A tryptophan on a loop, at the edge of a broad face of β-strands, was the landmark of this site on the Type IV secretion protein Rhs from Planctomycetota. The binder set against it was a helical minibinder of 85 residues.

The target sequence was: MYSFDLQGRMDTHSTVTTSGSVETDYDYDNLGRLDTQTESNAAGQVVASYDYDVRPDGKRVSLSETHWFDDDADGDNVRDASEVLQSQYDWTYYAAGRLTDEALNHWDDAVDVSESFVYDLTGNRVGLQRDAGNDSVVDQALTYEFDANDRLLHEYLDSDNNGGTDQTIVYGYDHTQQTEKTLYNGFVDDSRGCPVCC

The starting binder was: GGRRLTKEELFKVADRMYLQFRRDFRSRYFDDDDFDDDELREIKRQFLLVVYEVYDEWRAQGLSNDEMRDNARRILRDFVERYRR

Predicted starting complex, target first:
């Protein structure tokens, strides 16, 4: 079930489940852009919130994501012991609007990660670097190569950022149909069939 | 094995499954044709909501922790395929 505001934008959405209904509420800023999305359980308690920051040009620069856990163990509609799980995404863009960076600061900091992207002059993404733990040390690097027609030819994975390629995906083209083959560098595994043909 | 996951612990497992999906998606070449940011957020929201809500049913069915994890992975795949262009 949906409701809409005076501008015809989705204002609420109810999802019916076996345990009850969850209501999603959408709030917009003065420029009509989604600002906050909240989810409430059948008791009216907020269980999730998604709060955006948005640049004047419409690009999202951050998201604060919050989840509330607990049950009402004594039946008084007050959460008895609660855990609040909050994560934040931050995004950076080139002037032309392409995403250059994403940083995740997660409620479990063991899964914190930042990613940065590099593009060639024609707009192909040619690089991705991953900083696991947000410690300013790149832990994984990926490189992408394109042919003269801007079709993807190779994906290279350096899984520990030591300068050595650990996995290569090779793409071929036949009558515009794409084919894919994965190669493992340094592969040693005595429990599988032979995946190496070359 | 040992102790059964709580509802919150299963949610945290599912959250990490989503993060791994997002990481794997980003590792492969992509452009605007695969998923936009709204679609990725909606996949996460629906996936986590469903896993949180089915926990009591799975617990009543006597599912093991591994069976619940496997079911959660299947649910994530189903949402991903729903949004794939």
């Amino acid at each position: 079930m949906y409701s809409f505001d005076l501008q015809g934008r989705m204002d609420t959405h109810s999802t019916v489940t076996t345990s009850g209904s969850v209501e999603t509420d959408y709030d917009y800023d003065n420029l009509g852009r989604l600002d906050t999305q909240t989810e409430s359980n059948a008791a009216g308690q907020v269980v999730a919130s998604y709060d955006y920051d948005v640049r004047p040009d419409g690009k999202r620069v951050s998201l604060s994501e919050t989840h509330w856990f607990d049950d009402d163990a004594d039946g008084d509609n007050v959460r008895d012991a609660s855990e609040v799980l909050q994560s934040q995404y931050d995004w950076t863009y080139y002037a032309a609007g392409r995403l250059t960076d994403e940083a995740l600061n997660h409620w479990d900091d063991a899964v914190d990660v930042s990613e940065s992207f590099v593009y060639d002059l024609t707009g192909n993404r040619v690089g991705l670097q991953r900083d696991a733990g947000n410690d300013s040390v790149v832990d994984q690097a990926l490189t992408y190569e394109f042919d003269a027609n801007d079709r993807l030819l190779h994906e290279y994975l350096d899984s520990d950022n030591n300068g050595g390629t650990d996995q290569t995906i090779v793409y071929g083209y036949d009558h515009t149909q794409q084919t894919e083959k994965t190669l493992y560098n340094g592969f040693v595994d005595d429990s599988r069939g032979c995946p190496v043909c070359c | 094995g040992g102790r059964r996951l709580t509802k919150e612990e299963l949610f945290k497992v599912a959250d990490r499954m989503y993060l791994q999906f997002r990481r794997d998606f980003r590792s492969r070449y992509f452009d605007d044709d695969d998923f936009d940011d709204d679609e990725l957020r909606e996949i996460k929201r629906q996936f986590l909501l469903v896993v949180y809500e089915v926990y009591d049913e799975w617990r009543a069915q006597g599912l093991s922790n591994d069976e619940m994890r496997d079911n959660a992975r299947r649910i994530l795949r189903d949402f991903v395929e729903r949004y794939r262009r």

Every complex here was modelled, and every binding outcome was predicted from those models rather than measured. Each trial changed the parent sequence, meaning the best design up to that point. The changed residues are always the binder's, and the partners they touch are the target's.

The first trial was F11N/S27E/R28K. Phe11 lay against the target's His67, Phe69 and Leu85, Ser27 hydrogen-bonded to Arg130 and Tyr144, and Arg28 formed salt bridges with Glu155 and Glu180. Predicted binding was far weaker, and the variant could not be placed reliably on the target. Losing an aromatic ring from a hydrophobic patch was a plausible cause, though the three changes could not be separated.

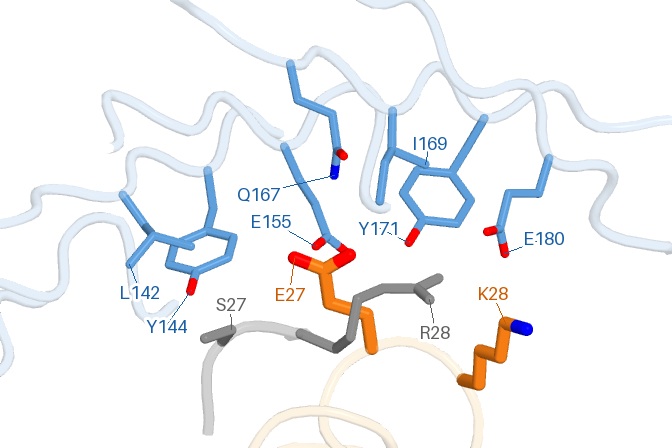
R28K and S27E, overlaid on the parent's pose near target Tyr144, Glu155 and Glu180, with old side chains gray, new ones orange and target residues blue. Throughout, dashed lines are the polar contacts of just the one model drawn; the text follows the consensus of the predictions, so the two can differ.

Next, S27A alone replaced that serine in the first helix, the partner of Arg130 and Tyr144. Predicted binding was about the same, so the parent sequence stayed. Alanine lost the bond to Arg130 but kept the backbone bond to Tyr144, suggesting that the hydroxyl was dispensable.

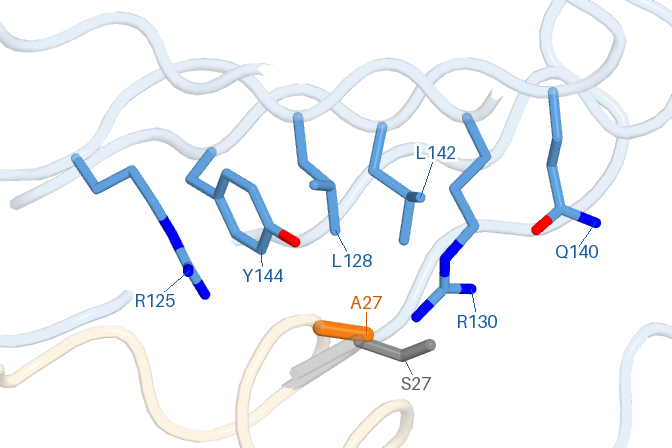
S27A beside target Arg130 and Tyr144.

In the second helix, E53I replaced a glutamate that hydrogen-bonded to the target's Thr17 and Ser19. This change was expected to help, and it entered the parent sequence. Isoleucine nestled against Thr15, Thr17 and Val22, whose methyl groups probably suited a branched hydrocarbon better than a charge.

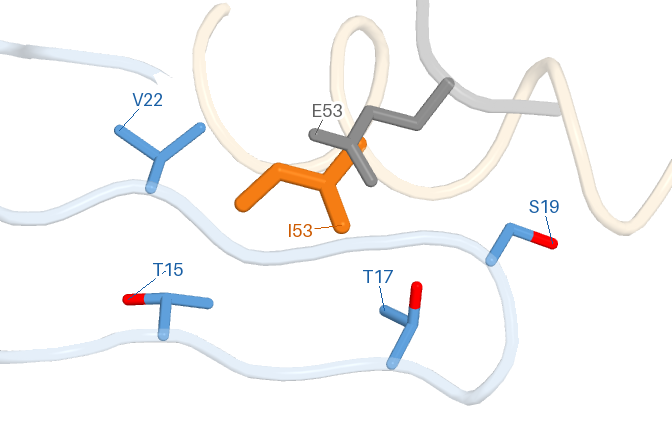
E53I among target Thr15, Thr17, Ser19 and Val22.

R23A shortened a first-helix arginine that hydrogen-bonded to Gln140 and leaned on the target's similarly charged Arg130. Predicted binding hardly moved, and the change was dropped. Only the backbone bond to Arg130 remained, so relief from repulsion may have offset the lost contacts.

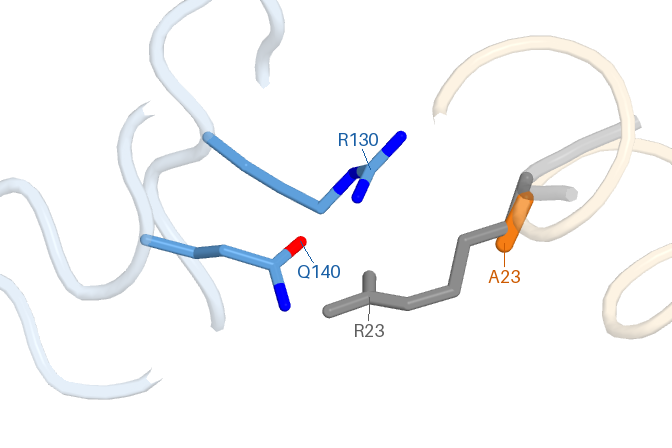
R23A near target Arg130 and Gln140.

D31N neutralized a loop aspartate that had no lasting contact with the target. The variant was expected to bind about as well and was not kept. Asparagine found no partner either, which likely explained the indifference.

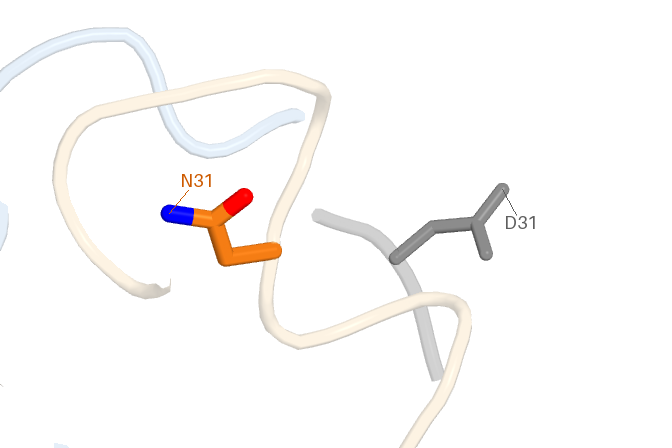
D31N, with the parent overlaid on the new pose and no target residue near enough to draw.

S27P/R28Q/I53P altered Ser27 beside Arg130, the loop's Arg28 with its two salt bridges, and Ile53 on its threonine and valine patch. The result was expected to be a far weaker binder. The pose shifted, with Pro27 resting on Tyr144, Gln28 reaching Leu152 and Gln178, and Pro53 holding no stable contact. Proline cannot donate a backbone hydrogen bond, so both helices may have suffered, though the lost salt bridges could also have contributed.

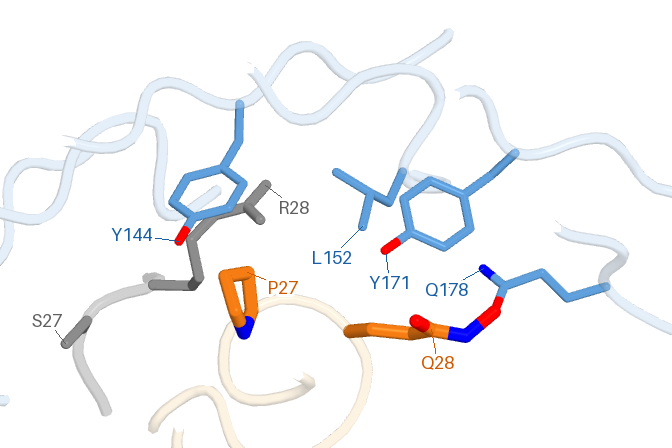
R28Q and S27P near target Tyr144, Leu152 and Gln178, with the parent overlaid on the new pose.

Then came Y29Q/R45W/Y52L. In the loop, Tyr29 touched the target's Arg125, Tyr144, Phe146 and Leu152. In the second helix, Arg45 paired with Glu39, and Tyr52 covered Val22, Val47 and Phe69. Together the changes were expected to hurt. Gln29 only grazed Glu155, Trp45 met Tyr26, Gln37 and Tyr50 without the salt bridge, and Leu52 retained just Phe69. Reduced packing and the missing charge pair were both reasonable suspects.

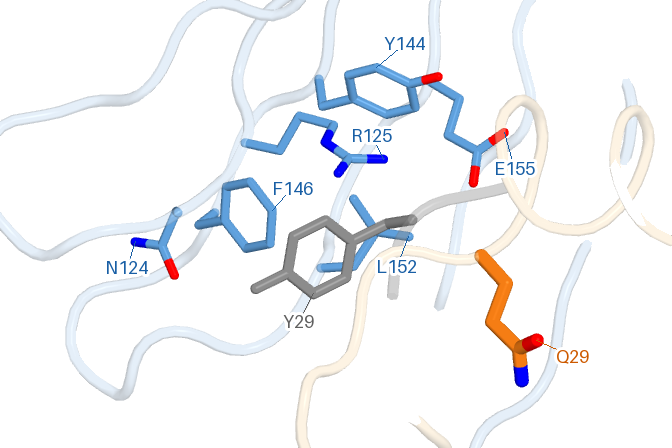
Y29Q near target Arg125, Tyr144, Phe146, Leu152 and Glu155.

D15Y/F30P/V50Q followed. Asp15, in the first helix, hydrogen-bonded to His106 and touched the landmark tryptophan, Trp107. The loop's Phe30 rested on Arg125, while Val50 had no consistent partner. Predicted binding was stronger, and all three changes joined E53I in the parent sequence.

Tyr15 lay against His106 and Trp107 and hydrogen-bonded to Glu65 and Tyr89. Pro30 touched Arg125, Tyr144 and Leu152, and Gln50 merely brushed Thr15. Tyrosine plausibly suited its aromatic and acidic neighbours, and proline may have steadied the loop, but neither could be credited alone.

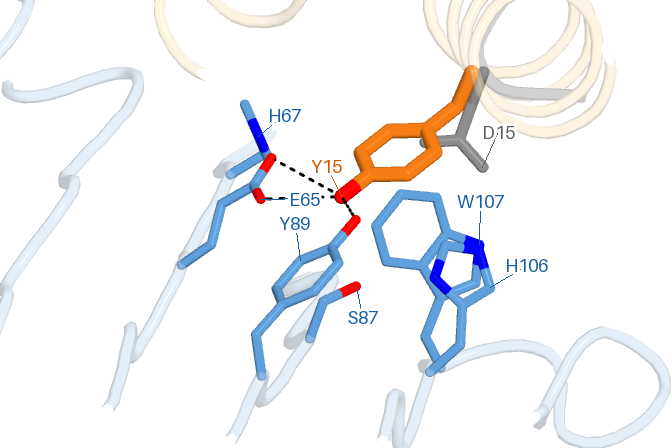
D15Y among target Glu65, Tyr89, His106 and Trp107.

R41M exchanged a second-helix arginine that lay against the target's Tyr52, Trp91 and positively charged Arg60. It was expected neither to help nor to hurt, and arginine stayed. Methionine settled against Leu63, Tyr89 and Trp91, apparently trading one adequate arrangement for another.

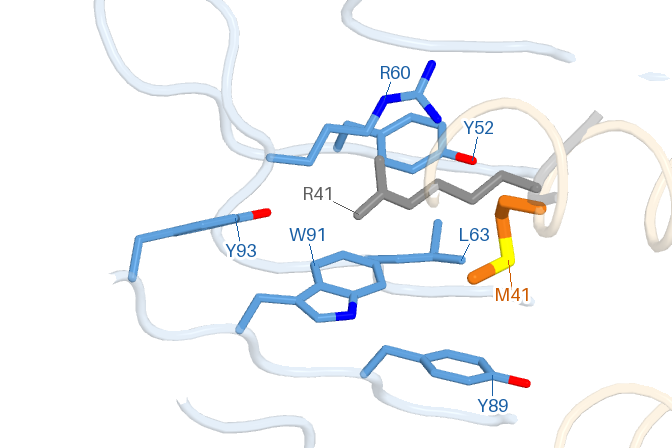
R41M near target Arg60, Leu63, Tyr89 and Trp91.

I53Y put a ring where isoleucine now touched Thr15, Thr17, Gly20, Ser21 and Val22. Predicted binding came out weaker. Tyrosine kept Val22, reached the target's Asn41 and made a backbone hydrogen bond with Ser19, but left both threonines. The patch seemed to prefer a compact nonpolar side chain to either a charge or a large ring.

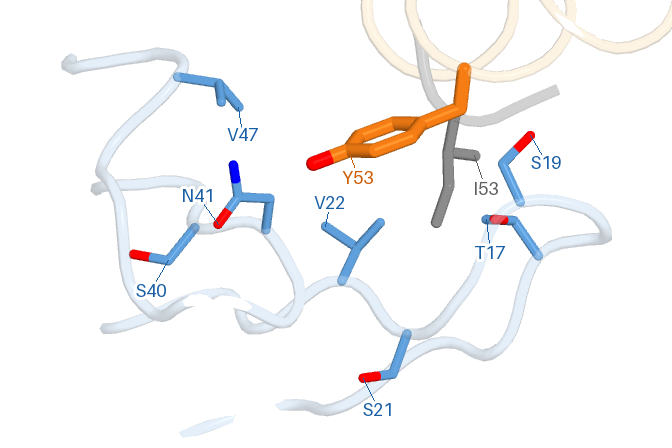
I53Y beside target Thr17, Ser19, Val22 and Asn41.

In F21N/P30I/E81I, only Pro30 had been in regular contact with the target, at Arg125, Tyr144 and Leu152. This variant was expected to be a weaker binder. Ile30 lost Leu152, and the other two positions stayed out of the interface. A looser loop was one possible reason, but effects on the binder's own fold would not have shown in these contacts.

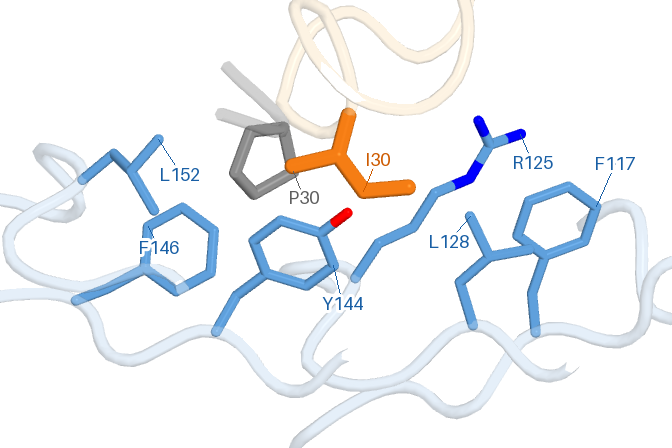
P30I near target Arg125, Tyr144 and Leu152.

R26Y replaced a first-helix arginine that bridged to Glu102 and Glu115, touched Phe117 and made a backbone bond with Arg125. Predicted binding was essentially unchanged, and the parent sequence stood. Tyrosine lay against Phe117 and Arg125, with backbone bonds to Arg125 and Tyr144, which perhaps compensated for the salt bridges.

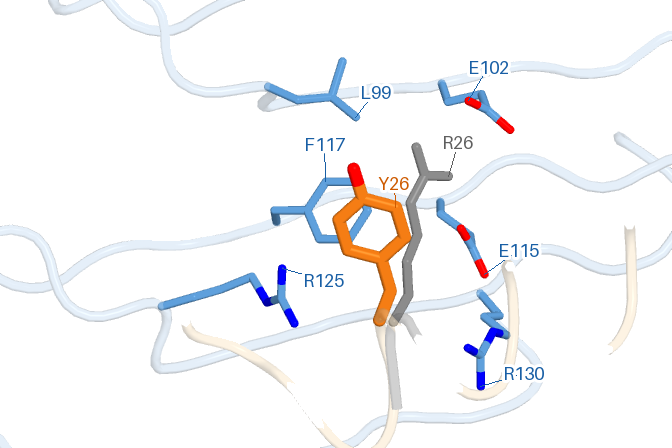
R26Y among target Glu102, Glu115, Phe117 and Arg125.

R26N/E42D/L49S changed the same arginine, along with Glu42, which hydrogen-bonded to Gln37, and Leu49, which touched Val22 and Glu39. The combination was expected to hurt. Asn26 hydrogen-bonded to Glu102 and Glu115 but left Phe117, Asp42 lost its partner, and Ser49 bonded to Glu39 but gave up Val22. All three side chains were shorter, so lost reach and packing were the likely cost.

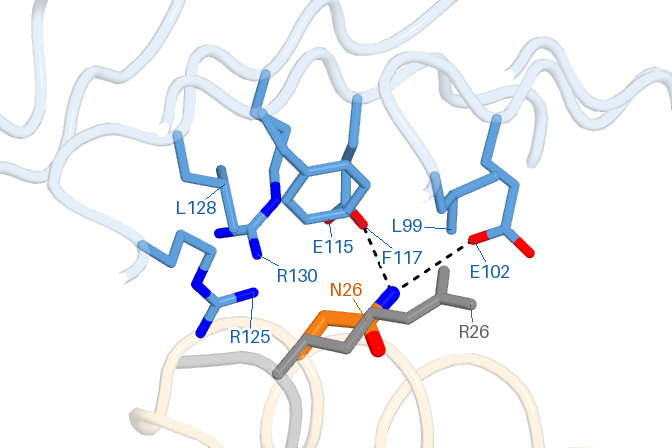
R26N among target Glu102, Glu115, Phe117 and Arg125.

Y15R swapped the tyrosine that linked Glu65, Tyr89, His106 and Trp107. Predicted binding was far weaker. Arginine formed a salt bridge with Glu65, hydrogen-bonded to Ser87 and Tyr89, and still touched Trp107. However, it left His106, and the binder's nearby Leu19 lost Leu104 and Val111. Complementary charge apparently could not replace the fit of the ring.

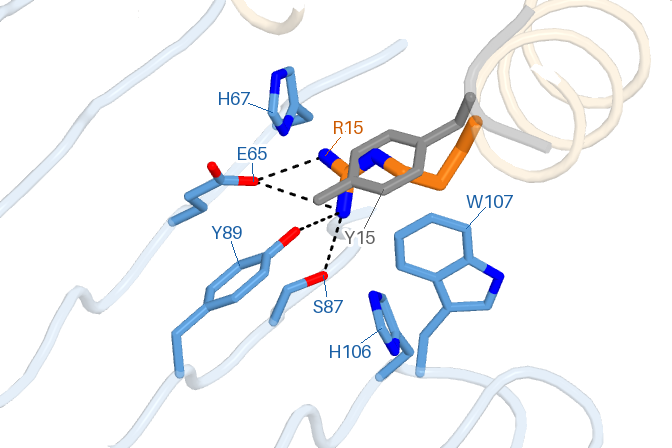
Y15R among target Glu65, Ser87, Tyr89, His106 and Trp107.

R22K altered a first-helix arginine paired with the target's Glu102. The variant was expected to be a comparable binder and was not adopted. Lysine made the same salt bridge, suggesting that either positive side chain would serve.

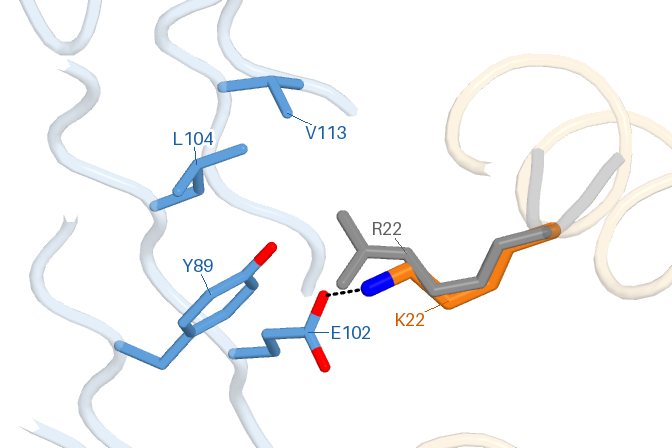
R22K near target Tyr89, Glu102 and Leu104.

The best design overall therefore carried D15Y/F30P/V50Q/E53I. Its interface was modelled with confidence, and its predicted binding was far stronger than that of the starting binder.

Its sequence was: GGRRLTKEELFKVAYRMYLQFRRDFRSRYPDDDDFDDDELREIKRQFLLQVYIVYDEWRAQGLSNDEMRDNARRILRDFVERYRR

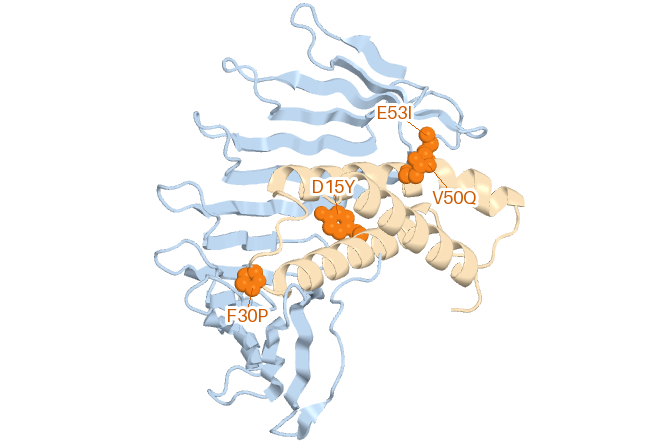
The final complex, with the target pale blue, the binder pale orange and the side chains of D15Y/F30P/V50Q/E53I as orange spheres.

So what did this target want? The predictions most clearly favored two things in the binder: a tyrosine at position 15, laying its ring against the target's His106 and Trp107 while bonding to Glu65 and Tyr89, and a compact hydrophobe such as isoleucine at 53, against Thr15, Thr17 and Val22. Less directly, since the evidence came from combined changes, they favored keeping the binder's Phe11, Tyr29, Pro30, Leu49 and Tyr52 for packing, and its Arg45 opposite the target's Glu39. Binder positions 22, 23, 26, 27, 31 and 41 each tolerated the single change tried there. The predictions disfavored arginine at 15 and tyrosine at 53, along with combinations that put prolines into helices or traded large packing residues for smaller polar ones.